The target is an HTH LytTR-type domain-containing protein from Paenibacillus.

Target sequence: MIPIVNSQGSIMVVNISDIISISLLKGEIEIRTRTRRGRPLRSLNEYEQYLFPLGFEKASKSEIVNTNQIWRFCEQNQTLYFDKNRKIKGIKVSRRNQRNFKAL

Starting nanobody, numbered sequentially along the chain: QVQLVETGGGLVQPGGSLRLSCTASGFEYRFGLMHWVRQAPGKGLEWLSSITGISGRTSYADSVKGRFTISRDNAKNTLYLQMNSLQPDDTAVYFCARFFGGPGSFLGGYWGQGTQVTVSS

Backbone model:
Amino acid sequence: MIPIVNSQGSIMVVNISDIISISLLKGEIEIRTRTRRGRPLRSLNEYEQYLFPLGFEKASKSEIVNTNQIWRFCEQNQTLYFDKNRKIKGIKVSRRNQRNFKAL
Amino acid sequence: QVQLVETGGGLVQPGGSLRLSCTASGFEYRFGLMHWVRQAPGKGLEWLSSITGISGRTSYADSVKGRFTISRDNAKNTLYLQMNSLQPDDTAVYFCARFFGGPGSFLGGYWGQGTQVTVSS
Repeated sequence: MIPIVNSQGSIMVVNISDIISISLLKGEIEIRTRTRRGRPLRSLNEYEQYLFPLGFEKASKSEIVNTNQIWRFCEQNQTLYFDKNRKIKGIKVSRRNQRNFKAL
Repeated sequence: QVQLVETGGGLVQPGGSLRLSCTASGFEYRFGLMHWVRQAPGKGLEWLSSITGISGRTSYADSVKGRFTISRDNAKNTLYLQMNSLQPDDTAVYFCARFFGGPGSFLGGYWGQGTQVTVSS
């Protein structure tokens, strides 16, 4: 469970398994689930060491993705999708990381 | 239909070795975090090891560190556990699992039926 602070300053708790991605946007860290968004109480460096053994991976310099939540990697647009209907915003994979997500 | 099937259990003498296999189907195996968990007679579930799909990062419980090795072959949708230096206390049903979250979190996952490992002289 990870506490996050939403845009209204309220503290909520999210399960690590529900996290889709962690983004660094202009120096701000955002944790995203399917239904919730917020800033964590700890620095990004502290989360990386705990999250990578749990199946989180870098998709780019600014994006860490929970690979347990991936539906599919689309090689045509280099984008990770998290549901069949693409209702959840996809995450573009940087060129350096693309081979990690391609089919074997 | 998601399916996990363990094989490779059996009877082995103390100090012996076994290799367990788990074949997965019905989901996108190569991305998922995979686990080995065991249940000894009359005891609860004990997490043993995990391996990530993309980077292959491994984690081990202290009780098996140095003796057990987790690995996976994503092309064959197969998870492995190499167990060395087996002792009677390793006697248990061994499960492969895919659950979302870390050690000690067994909720929301897929589990195999288990394979029995018995270590006895």

Every structure and binding outcome described here is computed rather than measured.

## Step 1: F100M

F100M, in the binder's CDR3, leaves predicted affinity essentially unchanged. Methionine lies against target N68 as phenylalanine does, suggesting that this contact needs no aromatic ring. The starting design remains the current lead.

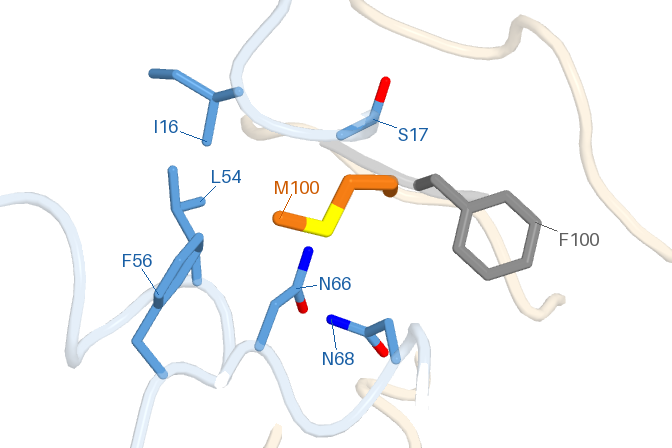
F100M near target N66 and N68, with the old side chain gray, the new one orange and target residues blue. Only one of the repeated predictions is pictured each time, with dashes for its possible hydrogen bonds; some don't hold up in repeat predictions, and the text doesn't count them.

## Step 2: R30D, R57V, G102F

Together, R30D, R57V and G102F sharply decrease predicted affinity. In the current lead, CDR1's R30 hydrogen-bonds to the backbone of target F101 and K102, and CDR2's R57 rests on target F52. The variant cannot be placed reliably. Aspartate cannot replace arginine as a donor, though any of the edits could be responsible.

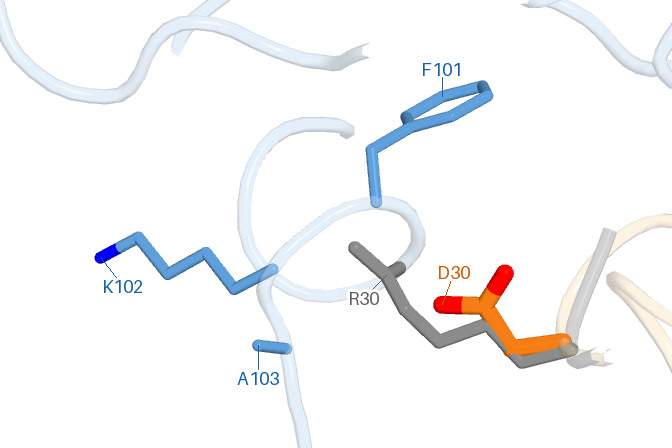
R30D, overlaid on the earlier pose, beside target F101, K102 and A103.

## Step 3: L33F

L33F in CDR1 is computed to be unfavorable. The leucine contacts target L54 while its backbone hydrogen-bonds to target N68. With phenylalanine the binding mode is uncertain, perhaps because the ring is too bulky.

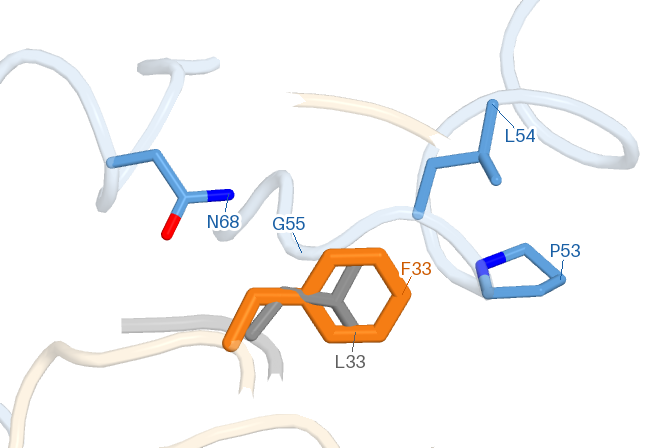
L33F among target P53, L54, G55 and N68.

## Step 4: F100P

F100P is predicted to stabilize the complex. Proline gives up most of the contact with target N68, but neighboring binder G101 gains backbone hydrogen bonds to target N66 and the N68 backbone. Unlike phenylalanine or methionine, proline restricts the main chain, so it may hold CDR3 in a useful shape. This variant becomes the current lead.

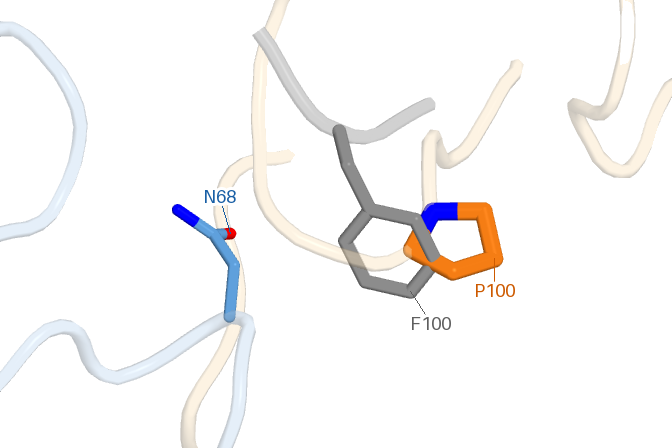
F100P beside target N68, with the old binder overlaid on the new pose.

## Step 5: L33Y

Predicted affinity decreases steeply with L33Y. No dependable pose replaces the one in which leucine meets target L54 and N68. Both aromatic replacements fare poorly, suggesting that this hydrophobic site suits a smaller, aliphatic side chain.

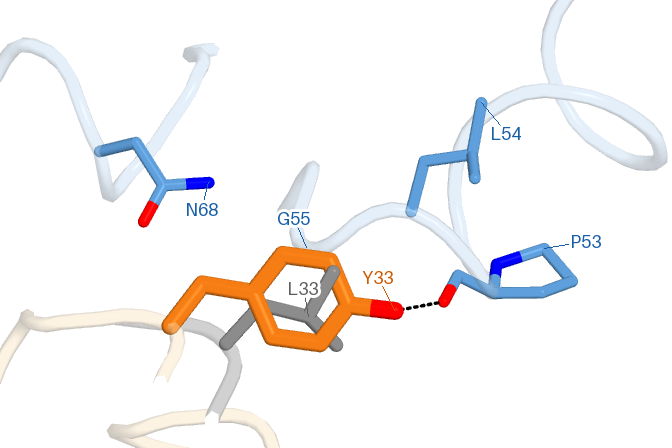
L33Y with target P53, L54, G55 and N68.

## Step 6: F99G

F99G in CDR3 is computed to be strongly unfavorable. Either residue only grazes target N68, yet binder G101 loses its hydrogen bonds to target N66 and N68, while binder P100 settles against target S17. The phenylalanine may support the loop from within the nanobody.

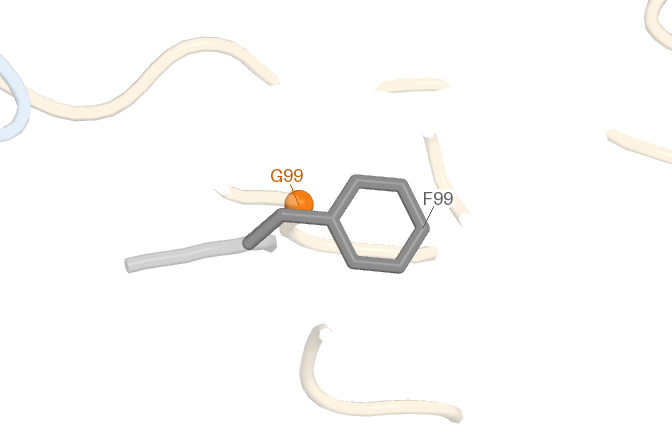
F99G, with no target residue near enough to draw.

## Step 7: R30T, I54E, S59K

R30T, I54E and S59K are predicted to destabilize the complex severely. In the current lead, CDR2's I54 nestles against target E57, N100 and F101, while binder S59 only brushes target P53. The variant's pose is unresolved. Glutamate could be repelled by target E57, and threonine may not reach the backbone that binder R30 holds, but neither effect is isolated.

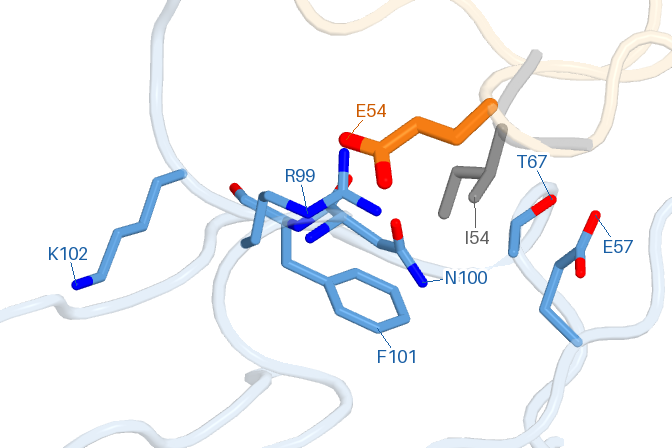
I54E, overlaid on the earlier pose, near target E57, N100 and F101.

## Step 8: S55N

With S55N in CDR2, predicted affinity decreases. Serine hydrogen-bonds to target E57 through backbone and side chain; asparagine retains side-chain bonding but loses the backbone bond. Binder R57 gains a salt bridge to target E57, while binder G101 loses its bond to target N68. The shorter serine probably fits this carboxylate better.

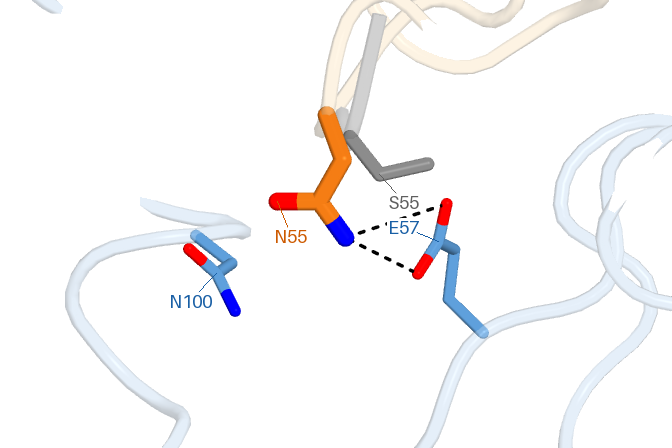
S55N beside target E57 and N100.

## Step 9: S55R, R57V, G101Q

The combination of S55R, R57V and G101Q is computed to be highly unfavorable. The original residues engage target E57, F52, and N66 with N68, respectively. Without a trustworthy pose for the variant, the loss cannot be traced to any one site.

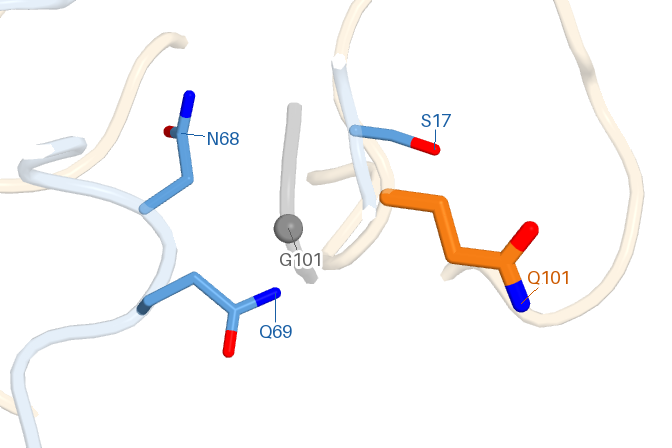
G101Q near target S17, N68 and Q69.

## Step 10: T52L

T52L in CDR2 greatly decreases predicted affinity. Threonine sits against target P53, whereas leucine leaves the binder without a clear placement. There may be room here only for a small side chain.

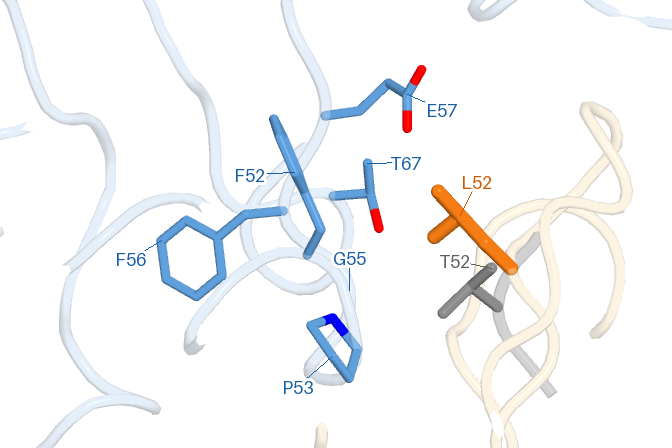
T52L among target F52, P53, G55 and E57.

## Step 11: L33Q, T52N, I54Y

L33Q, T52N and I54Y are predicted to destabilize the complex greatly. They alter the side chains covering target L54, P53 and F101, and no convincing pose emerges. Polar groups probably suit these nonpolar surfaces poorly, though the edits cannot be separated.

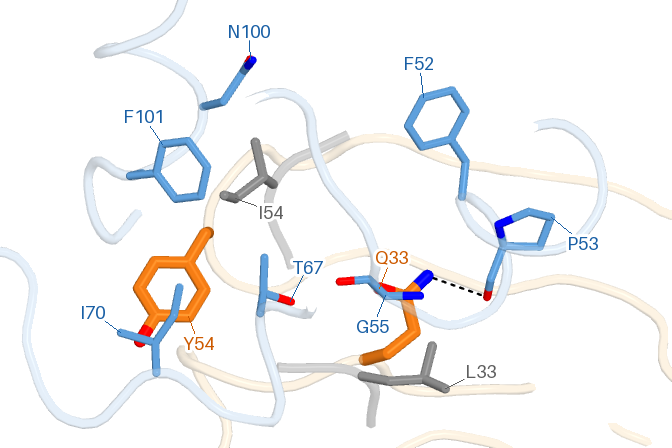
I54Y and L33Q with target P53, T67, N100 and F101.

## Step 12: G102L

G102L in CDR3 is computed to be unfavorable. Glycine skims target S17 and N68, while leucine reaches target L54. Meanwhile binder P103 loses that same partner, and binder G101 loses its bonds to target N66 and N68. The new contact seems to cost a loop rearrangement.

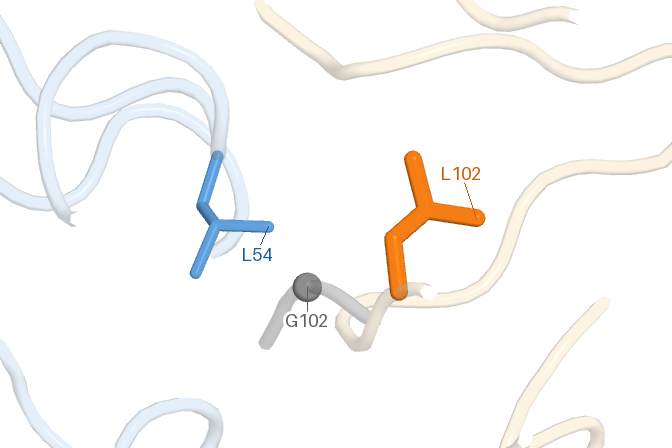
G102L beside target L54, with the old binder overlaid on the new pose.

## Step 13: R57Y, G102L, F106I

A large decrease in predicted affinity follows R57Y, G102L and F106I. Beforehand, binder R57 leans on target F52 and binder F106 has no lasting target contact; afterward, the pose is uncertain. G102L alone costs less, so the other edits probably add to the loss.

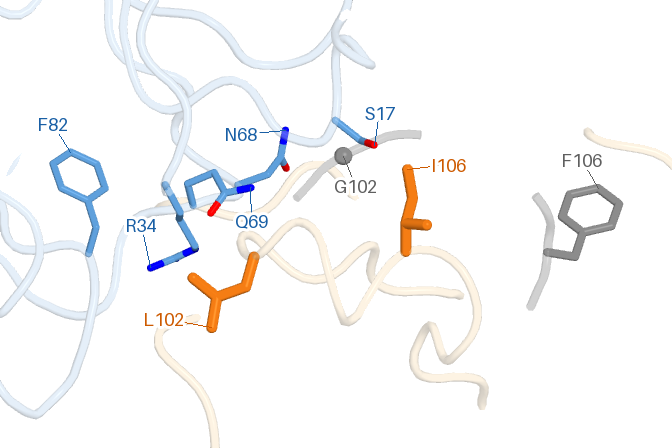
G102L and F106I, overlaid on the earlier pose, with target S17, R34, N68, Q69 and F82.

## Step 14: I54L

I54L is predicted to destabilize the complex. Leucine keeps target E57 and F101 but loses target N100, and the backbone hydrogen bond to target T67 shifts from binder F31 to G32. As the side chains are isomers, branching appears to matter here.

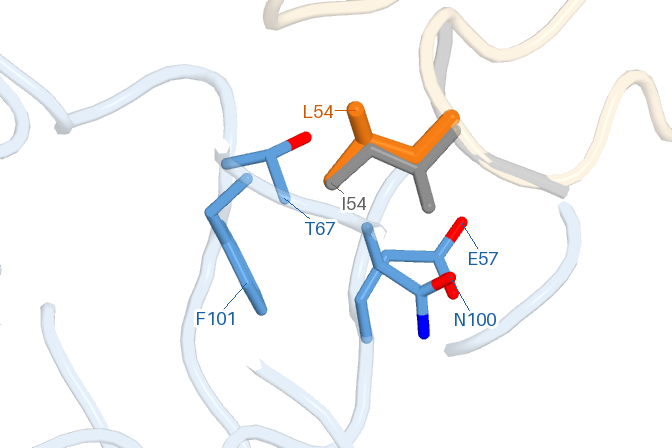
I54L among target E57, T67, N100 and F101.

## Step 15: T52S, P103G, G108D

Predicted affinity decreases with T52S, P103G and G108D. Binder position 52 trades contact with target P53 for a hydrogen bond to target E57. In CDR3, G103 abandons target L54, G101 loses its bond to target N68, and D108 makes no persistent contact. The new polar interaction apparently does not repay these losses.

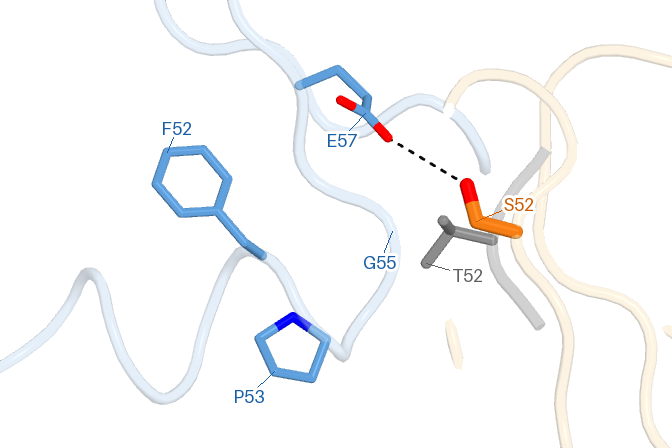
T52S near target F52, P53, G55 and E57.

## Step 16: R30N, I54R, R57N

R30N, I54R and R57N are computed to be very unfavorable. The edits shorten the arginines reaching target K102 and F52 and put a charge where isoleucine meets target F101. The modelled complex is too uncertain to show which matters most.

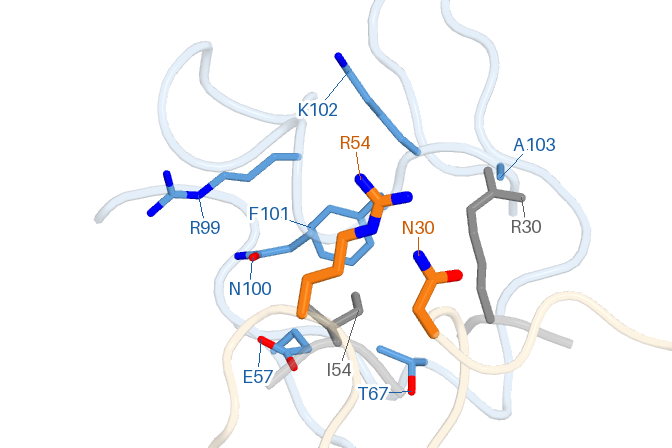
I54R and R30N with target E57, N100, F101 and K102.

## Step 17: F31I, T52S, G101F

F31I, T52S and G101F cause a steep decrease in predicted affinity. In the current lead, CDR1's F31 lies against target I70 and F101; the variant has no reliable pose. Isoleucine may underfill that hydrophobic patch, or a ring at binder position 101 may crowd CDR3.

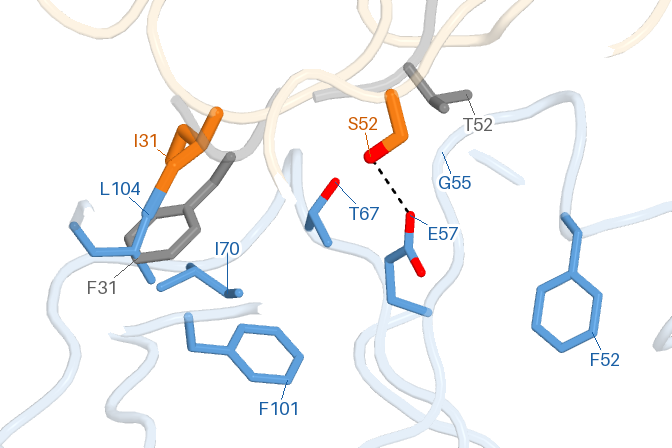
F31I and T52S with target E57, T67, I70 and F101.

## Step 18: G32M, G104E, S105V

With G32M, G104E and S105V, predicted affinity increases. In CDR1, M32 rests against target N68, which glycine hardly reaches, and F31 adds packing against target T67. Binder P100 meets target S17, although binder G101 loses its hydrogen bonds to target N66 and N68, and binder P103 leaves target L54.

Binder E104 and V105 make no stable target contact, so methionine is a plausible contributor, but their effect on CDR3 shape cannot be excluded. All three edits join F100P in the current lead.

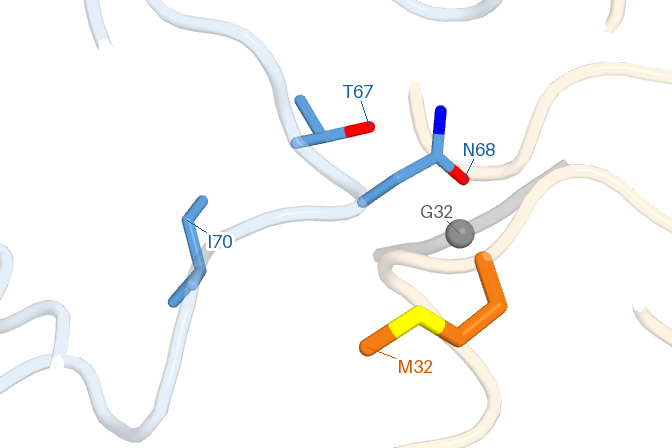
G32M beside target T67, N68 and I70.

## Step 19: M32V, I54V, S59G

M32V, I54V and S59G are predicted to destabilize the complex strongly. Every side chain shrinks, and the binder's placement becomes uncertain. The valines may fall short of target N68 and the patch around target F101, though no edit is tested alone.

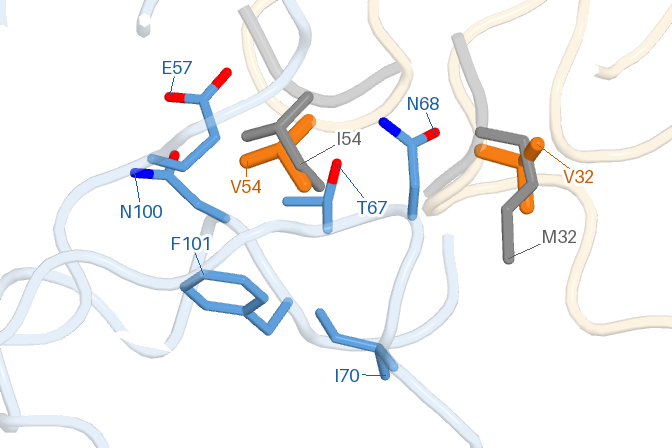
I54V and M32V with target E57, N68, N100 and F101.

## The final design

The best design comes from step 18 and carries G32M, F100P, G104E and S105V. Its predicted affinity is far above that of the start, and its confidently modelled interface also includes a salt bridge from binder E28 to target R72.

Final sequence: QVQLVETGGGLVQPGGSLRLSCTASGFEYRFMLMHWVRQAPGKGLEWLSSITGISGRTSYADSVKGRFTISRDNAKNTLYLQMNSLQPDDTAVYFCARFPGGPEVFLGGYWGQGTQVTVSS

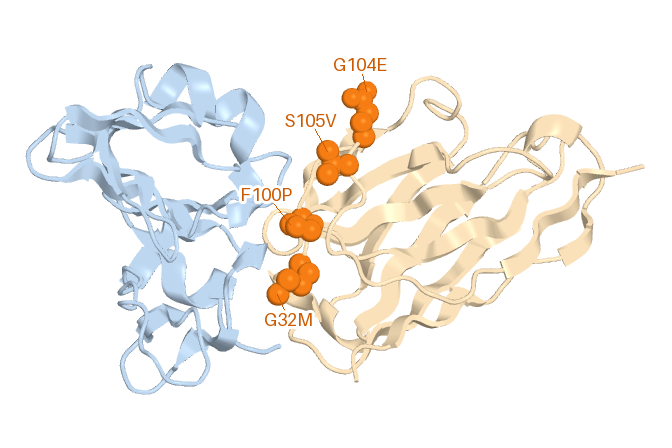
The final complex, with the target pale blue, the binder pale orange and side chains that differ from the start as orange spheres.

## What this target wants

The predictions favor an interface carried by CDR1 and CDR2. In CDR1, that means aliphatic L33 against target L54 and, on the evidence of combined edits only, a long donor at 30 for the target F101 backbone, aromatic F31 against target I70 and F101, and M32 over target N68. In CDR2, they favor compact T52 against target P53, beta-branched I54 against target N100 and F101, and small, polar S55 bonding to target E57. Binder R57 covers target F52 but is never tested alone.

In CDR3, the predictions favor F99 and P100, probably for loop shape, while the hydrogen bonds of binder G101 can be given up. They disfavor aromatics at binder position 33, bulkier residues at 52, 55 and 102, glycine at 99, and even the conservative change to leucine at 54.